# Mutating a nanobody against a bacterial DUF2442 protein

The surface that the nanobody covered on this bacterial DUF2442 domain-containing protein was a mixture of helix and loop. The helices presented aromatic rings alongside charged side chains, while the loops contributed an acidic stretch and the hydrophobic N-terminus. All structures and binding outcomes described here were predicted by computation, and none was measured in an assay.

Target: MLISVKDVKPLKNYELLLSFDNCEMRIFDMKPYLNKGIYKELKDVTLFESVKVSFDSIEWKNHIDIDPEFLYFKSKPYLI

Starting nanobody: QVQLVESGGGLVQAGGSLRLSCAASGFTSRDYVLYWYRQAPGKEREWVAAISPDTGNTEYADSVKGRFTISRDNAKNTVYLQMNSLKPEDTAVYYCYVFDLNRYWGQGTQVTVSA

This is the structural model for those sequences.
């Protein structure tokens, strides 16, 4: 099943709270990727917090995006 | 260095079968989704199938459901696309694709289905 992101909320410490179309909520930690290529720009907290849902995934104001399956498989379950 | 290498393409008559392989090397883990895409002459590249890294969960485009099966051999770092009941409209170059912060494409393998 191709997974889609339905909602994203930027959290502290470069984490993202993600809701997926399979009804799961997950926490994605961006920190391991902040030293890699264009993702270095996301160290700017204002830019990091600009994240929004775009098509089936997420996008920041500078048009950086991430495939939704990467977000899903690299995240961990969010337990309320 | 990361490499994706497709093989197994060829000429086949309608109704026949082919099995494509995508050998992946240079990745630091097997923790990636692998996709098959295809591109027919004069058309945009379209998604065909995907397989998850951990459970082997699979997804298919509607146009190939029931005819194509994607599978994964983690010991060989190889993903397969079994194509059955082939139709002339399946004629395309088939590519494997991985996103791991970079977008990696294979070179493609030609599949030609004759009437």
């Amino acid at each position: 099943m191709l997974i889609s992101v339905k909602d994203v909320k930027p959290l502290k410490n470069y984490e993202l709270l993600l809701s997926f179309d399979n009804c799961e909520m997950r926490i994605f930690d961006m920190k391991p990727y902040l030293n890699k290529g264009i993702y270095k720009e996301l160290k700017d907290v204002t830019l990091f917090e600009s994240v929004k849902v775009s098509f089936d995934s997420i996008e920041w104001k500078n048009h950086i995006d991430i495939d939704p399956e990467f977000l899903y498989f690299k995240s961990k379950p969010y337990l309320i | 260095q990361v490499q994706l290498v497709e093989s197994g393409g060829g000429l086949v008559q309608a109704g026949g079968s082919l099995r494509l392989s995508c050998a992946a090397s240079g990745f630091t883990s097997r923790d990636y989704v692998l996709y098959w895409y295809r591109q027919a002459p004069g058309k945009e590249r379209e998604w065909v199938a995907a397989i998850s890294p951990d459970t082997g969960n699979t997804e298919y485009a509607d146009s190939v459901k029931g005819r194509f099966t994607i599978s994964r051999d983690n010991a060989k770092n190889t993903v397969y696309l079994q194509m059955n009941s082939l139709k002339p409209e399946d004629t395309a170059v088939y590519y494997c694709y991985v996103f791991d912060l970079n977008r990696y494409w294979g070179q493609g393998t030609q599949v030609t289905v004759s009437a």

Residues are numbered sequentially along each chain, without an antibody numbering scheme. Every mutation was made in the 115-residue binder and judged against the working design, the best one up to that point.

## A50→L + D54→I + Y97→V

In CDR2, A50 grazed the target's L2 and D54 had no steady partner, while Y97 in CDR3 hydrogen-bonded to the target's D67. The combination was predicted to be harmful and was dropped. It gave no reliable binding pose. Losing the bond to D67 was a plausible cause, but the mutations could not be separated.

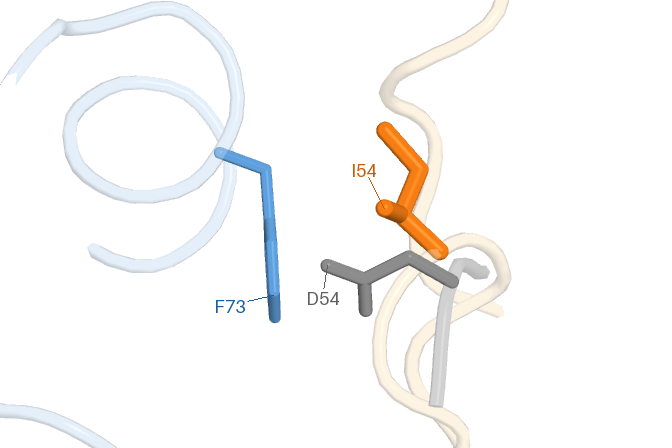
D54→I near target F73, overlaid on the earlier pose, with the old side chain gray, the new one orange and the target blue. Here and below, any dashes link polar atoms that lie close in one sampled model; the description keeps to bonds found in a majority of the models.

## L101→G

L101 in CDR3 nestled among the target's Y33, K36, Y39 and F70. Glycine here was predicted to destabilize the complex severely, and leucine stayed. No convincing pose emerged, probably because removing the side chain emptied a largely aromatic pocket and loosened the loop.

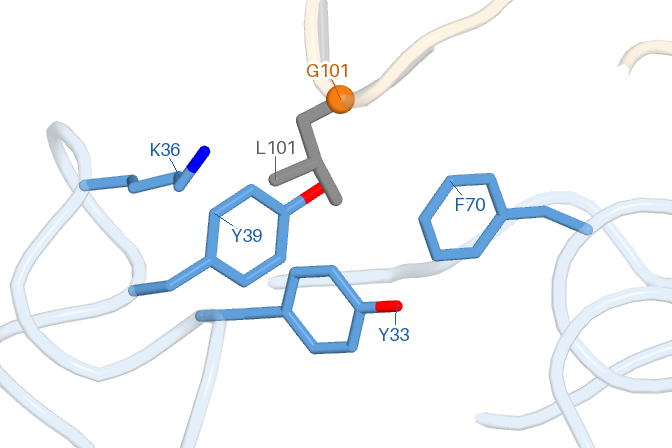
L101→G with target Y33, K36, Y39 and F70, overlaid on the earlier pose.

## T58→S

T58 in CDR2 made no lasting contact with the target. Serine was predicted to be tolerated, with essentially no change, and was not adopted. It found no partner either, so the lost methyl group apparently mattered little.

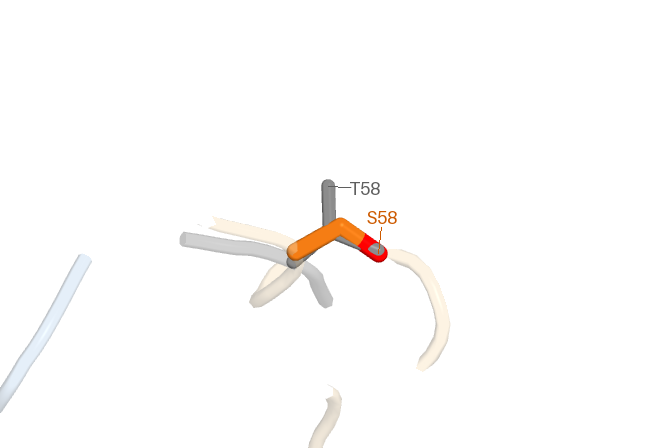
T58→S, with no target residue close enough to draw.

## I51→L

I51, also in CDR2, had no consistent contact with the target. The leucine variant outperformed the starting nanobody in silico by a wide margin and became the working design.

L51 itself only brushed the target's F73, but the pose shifted. The binder's D31 gained a hydrogen bond to Y33, its V33 reached F70 and its Y35 bonded to D67, while its P53 left F73. The benefit seemed indirect, perhaps reflecting how the nanobody was seated in this particular design.

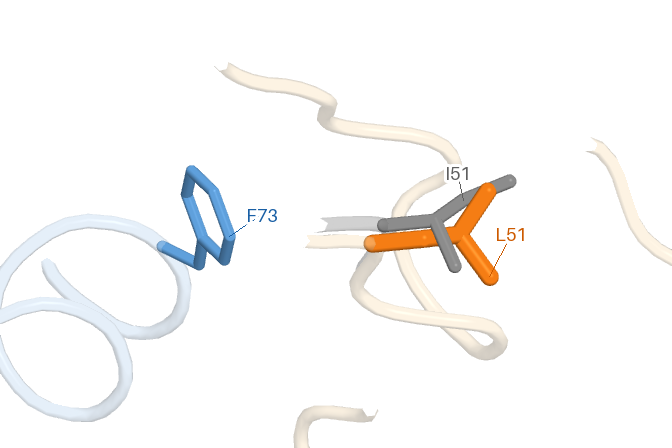
I51→L beside target F73, with the old binder overlaid on the new pose.

## E59→D

In the shifted pose, E59 of CDR2 lay against the target's I3 and F73. Shortening it was predicted to be damaging, so glutamate remained. D59 hydrogen-bonded to the backbone of M1 and touched M1 and F73, but it gave up I3, and the binder's Y35 lost its bond to D67. Glutamate's extra reach may have suited this site better.

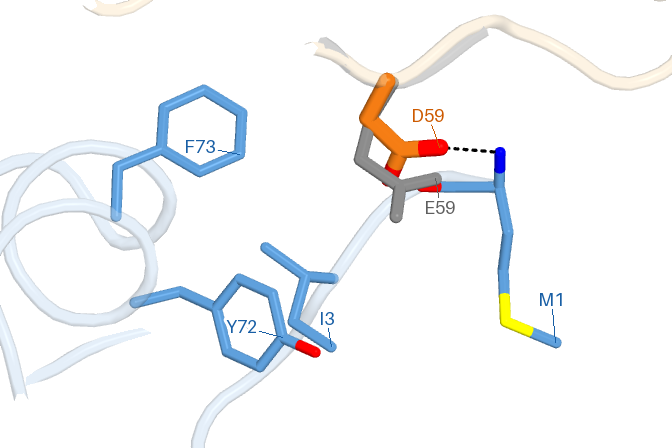
E59→D with target M1, I3, Y72 and F73.

## L101→W

Here the leucine enclosed by the target's Y33, K36, Y39 and F70 was replaced with tryptophan. The design underperformed badly in silico and was set aside.

W101 kept K36 and Y39 but lost Y33 and F70. The binder's D31 traded its links to Y33 and K74 for a salt bridge with K36, and its V33 left E69. Taken with the glycine result, this suggested a pocket that needed filling but could not seat a broad, rigid indole.

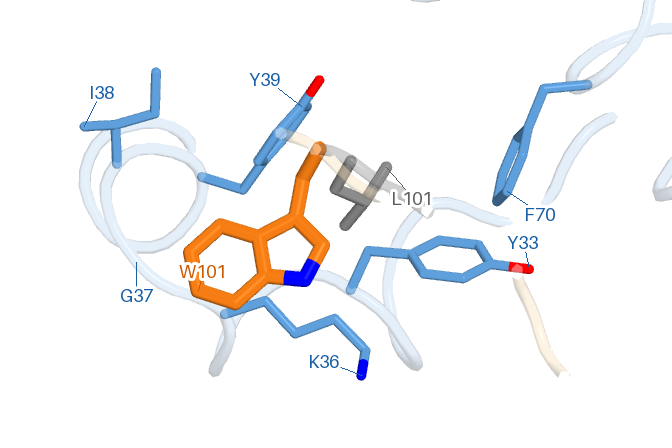
L101→W with target Y33, K36, G37, I38, Y39 and F70.

## D31→Y

D31 in CDR1 rested against the target's Y33, hydrogen-bonded to it and formed a salt bridge with K74. Tyrosine was predicted to destabilize the complex and was not retained. Its ring lay against Y33, K36 and F70, and a backbone hydrogen bond to K74 formed, while the binder's V33 lost E69. The added packing apparently could not make up for losing a negative charge near the target's lysines.

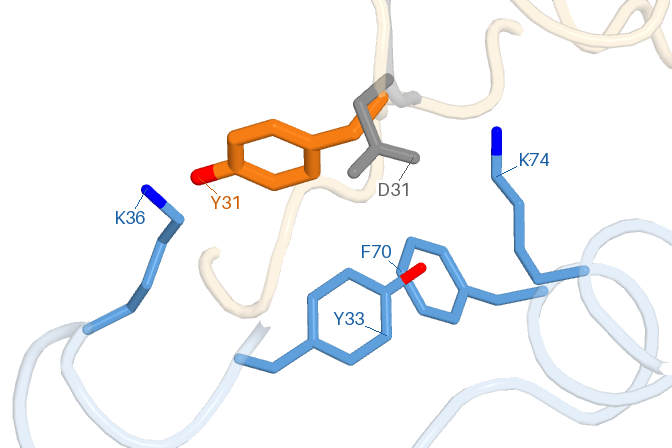
D31→Y with target Y33, K36, F70 and K74.

## R103→M

R103 in CDR3 formed salt bridges with the target's D65 and D67. Methionine was predicted to be very harmful, and arginine was kept. The variant could not be placed with confidence. Methionine is long and flexible but uncharged, so the acidic loop had probably lost a partner it depended on.

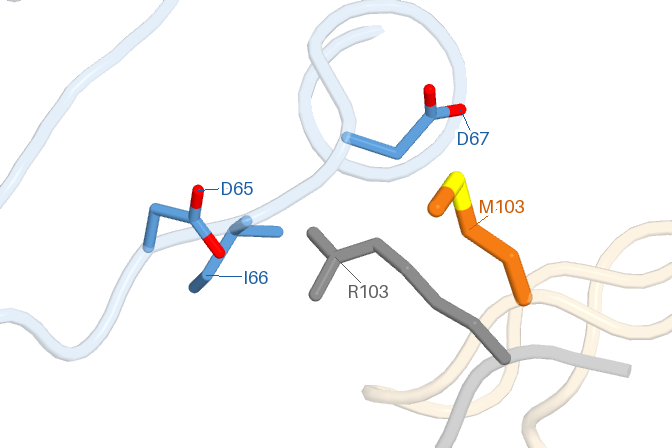
R103→M with target D65, I66 and D67.

## Y97→F

The binder's Y97 leaned on the target's D67 and hydrogen-bonded to it. Phenylalanine underperformed heavily in silico and was discarded. No dependable pose was found. Since only the hydroxyl had been removed, its bond to the carboxylate looked important, which could also account for the earlier design containing Y97→V.

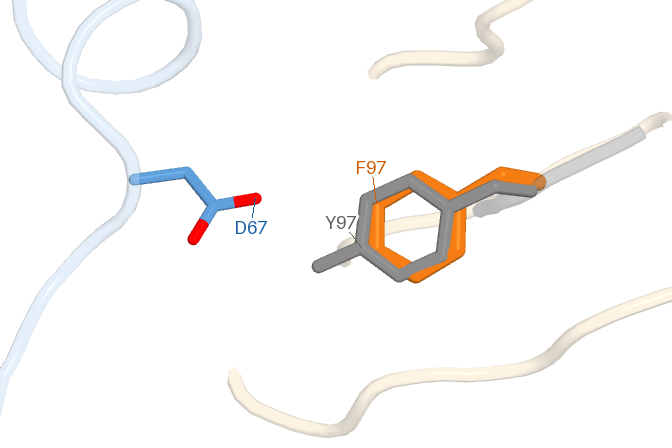
Y97→F beside target D67.

## N57→A + L101→G + R103→G

N57 in CDR2 touched the target's F73, L101 filled the aromatic pocket, and R103 paired with D65 and D67. Trimming them together was predicted to be highly damaging, and the working design stood. The binding mode became uncertain. L101→G alone had already been very costly, so nothing could be concluded about N57→A.

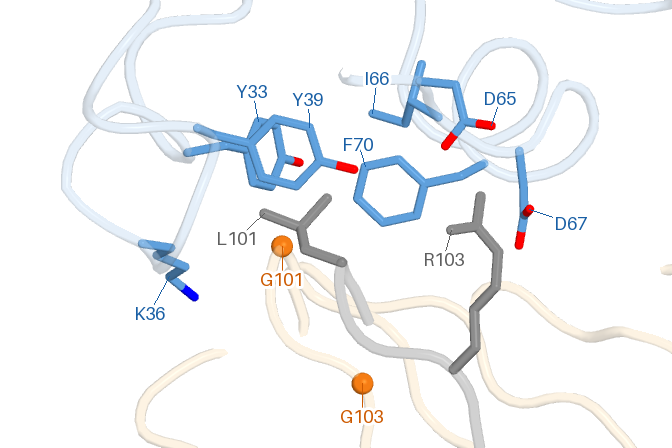
L101→G and R103→G with target Y33, K36, Y39, D65, I66, D67 and F70.

## D31→L

This mutation put leucine in place of the CDR1 aspartate that engaged the target's Y33 and K74. It was predicted to destabilize the complex strongly and was rejected. No trustworthy pose remained. Like tyrosine, leucine lacked the charge, and it also had no polar group or aromatic ring to offer, which may explain its larger penalty.

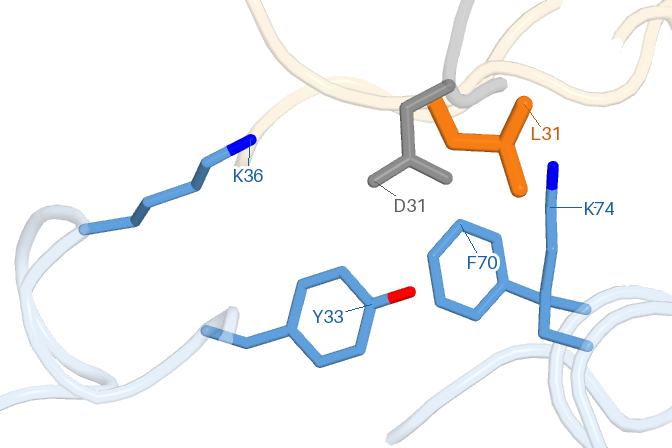
D31→L with target Y33, K36, F70 and K74, overlaid on the earlier pose.

## Y32→A

Y32 in CDR1 made only glancing contact with the target's F70 and K74. Alanine was predicted to be advantageous, and it joined I51→L in the working design.

A32 merely skimmed K74, but its neighbors rearranged. The binder's D31 moved its salt bridge from K74 to K36, lost its bond to Y33 and made a backbone hydrogen bond to K74. The binder's A50 now met E69, which its V33 left. Removing a bulky, little-used ring may have let CDR1 settle more comfortably.

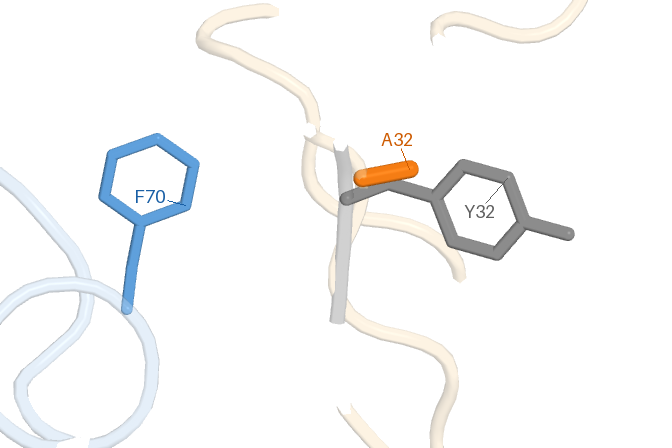
Y32→A near target F70.

## T58→W + F99→W + R103→K

T58 by now grazed the target's F73. In CDR3, F99 sat against I66, D67 and F70, and R103 still bridged to D65 and D67. The combined design fell far short of the working design in silico and was abandoned. It yielded no credible pose. Extra bulk could have crowded the interface, and lysine lacks arginine's broad hydrogen-bonding head, but this design isolated neither effect.

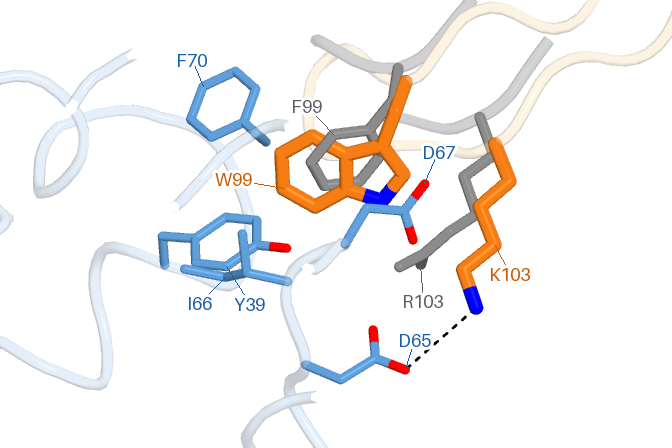
F99→W and R103→K with target Y39, D65, I66, D67 and F70.

## D54→P

D54 in CDR2, initially unpartnered, formed a salt bridge with the target's K74 in the working design. Proline was predicted to be harmful and was not carried forward. P54 made no steady contact, although the binder's V33 regained E69. The likely cost was the lost charge pair, possibly compounded by proline's constraint on the loop.

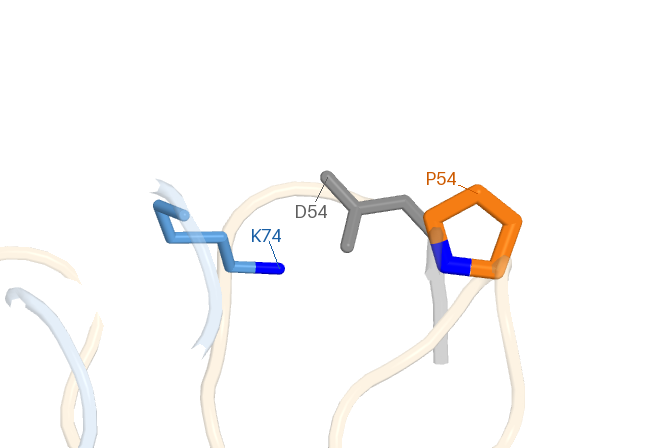
D54→P near target K74.

## F99→Y

This mutation added a hydroxyl to the CDR3 ring that rested on the target's I66, D67 and F70. The prediction was for severe destabilization, so phenylalanine stayed.

Y99 hydrogen-bonded to the backbone of D67 and kept F70, but lost I66. The binder's R30, A32 and V33 gained contacts with K74, whereas its D31 lost the salt bridge to K36, its Y35 lost a hydrogen bond to E69, and its A50 left E69. Accommodating the hydroxyl in a snug site seemed to have disturbed the wider interface.

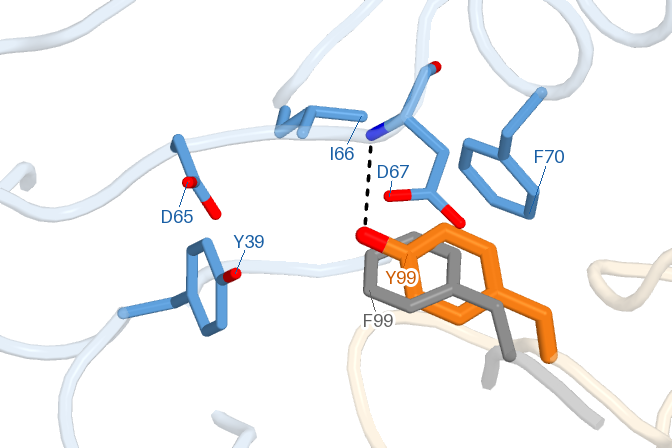
F99→Y with target Y39, D65, I66, D67 and F70.

## F99→W

The same phenylalanine, seated against the target's I66, D67 and F70, was now changed to tryptophan alone. This was predicted to be very damaging and was not kept. The model settled on no reliable pose. Both larger rings had fared poorly, suggesting little spare room. This mutation could by itself explain the earlier combined result, leaving T58→W and R103→K unresolved.

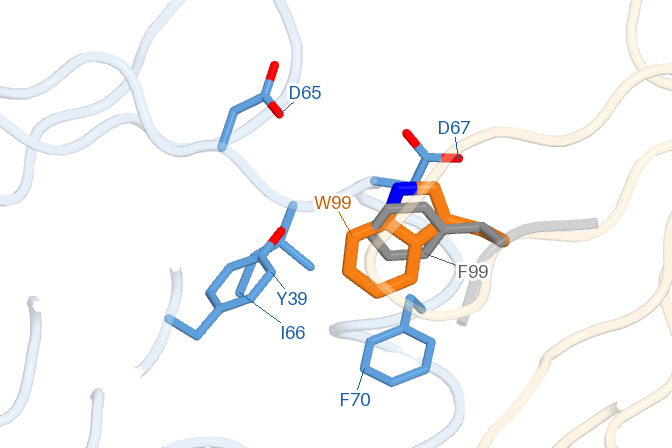
F99→W with target Y39, D65, I66, D67 and F70.

## E59→R

The binder's E59 now hydrogen-bonded to the backbone of the target's M1 and lay along M1, I3 and F73. The charge reversal underperformed in silico, and glutamate was retained.

R59 formed a salt bridge with E69 and touched I3, Y72 and F73, and the binder's V33 regained E69. However, M1 lost its contacts with position 59 and its backbone pairing with the binder's Y60, while the binder's Y35 lost its bond to E69. With aspartate also disfavored, the site appeared to prefer both the length and the charge of glutamate.

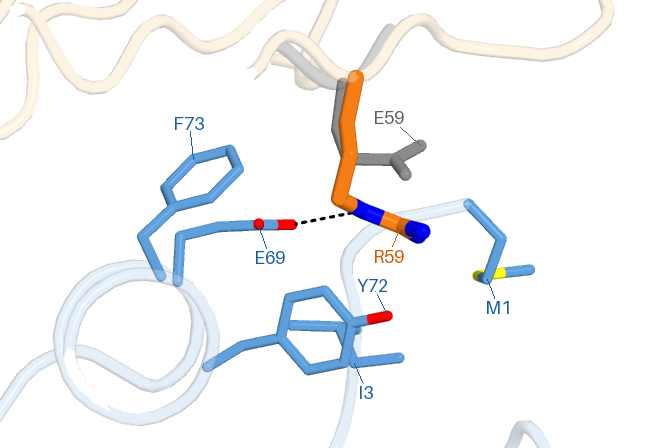
E59→R with target M1, I3, E69, Y72 and F73.

## L51→I + S52→D + N57→S

In CDR2, L51 brushed the target's F73, S52 touched F73 and hydrogen-bonded to K74, and N57 also lay against F73. Together the mutations were predicted to be helpful, and this became the working design.

D52 contacted F73 and K74 and formed a salt bridge with K74, while D54 lost its own. S57 kept F73, and I51 still only grazed it. The binder's S29, R30 and A32 gained backbone hydrogen bonds to K74 as D31 lost that link. A better-placed carboxylate was a plausible explanation, though no mutation could be credited individually. The return of isoleucine suggested that leucine's earlier benefit depended on context.

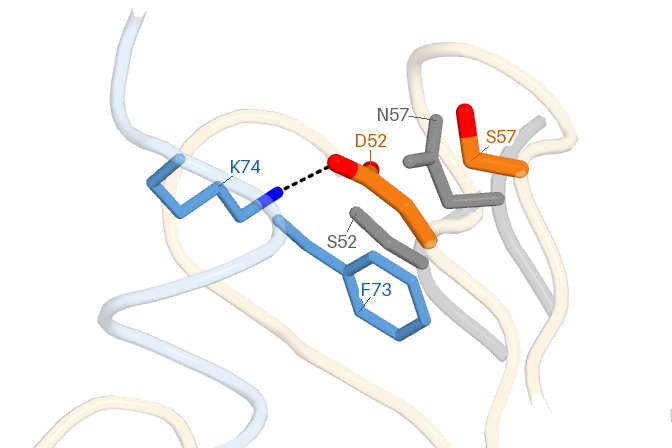
S52→D and N57→S with target F73 and K74.

## The best design

That design was the best overall, with a confidently modelled interface, and it far outperformed the starting nanobody in silico. With position 51 restored, it differed from the start only by Y32→A + S52→D + N57→S.

Final nanobody: QVQLVESGGGLVQAGGSLRLSCAASGFTSRDAVLYWYRQAPGKEREWVAAIDPDTGSTEYADSVKGRFTISRDNAKNTVYLQMNSLKPEDTAVYYCYVFDLNRYWGQGTQVTVSA

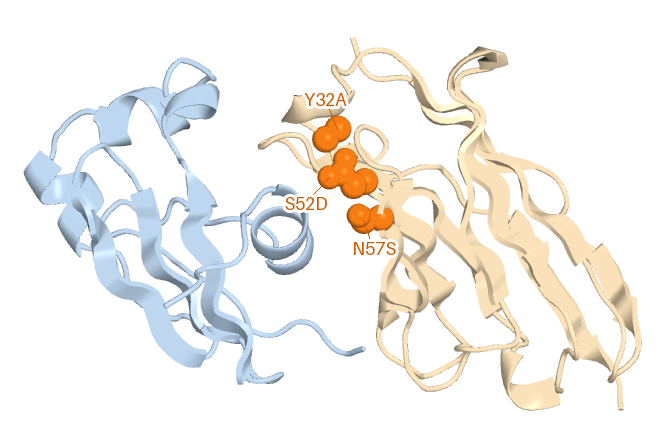
The whole final complex, with the target pale blue, the binder pale orange and side chains that differ from the start as orange spheres.

## What this target wants from a binder

The predictions favored a closely fitted CDR3: leucine at 101 in the pocket formed by the target's Y33, K36, Y39 and F70, and phenylalanine at 99 against I66, D67 and F70. The target's acidic loop was best served by the hydroxyl of Y97, bonded to D67, and the positive charge of R103, paired with D65 and D67.

In CDR1 and CDR2, they favored carboxylates facing the target's lysines, with D31 near K36 and an aspartate at 52 or 54 near K74. A small residue at 32 suited a CDR1 that ended up bonding to K74 through its backbone. Glutamate was preferred at 59, beside the target's N-terminus, and the binder's Y35 hydrogen-bonded to E69.

The changes to avoid, on these predictions, were larger rings at 99, glycine or tryptophan at 101, loss of the hydroxyl at 97, loss of charge at 31 or 103, proline at 54, and a shorter or positive side chain at 59. New contacts were often a poor trade when they displaced existing ones.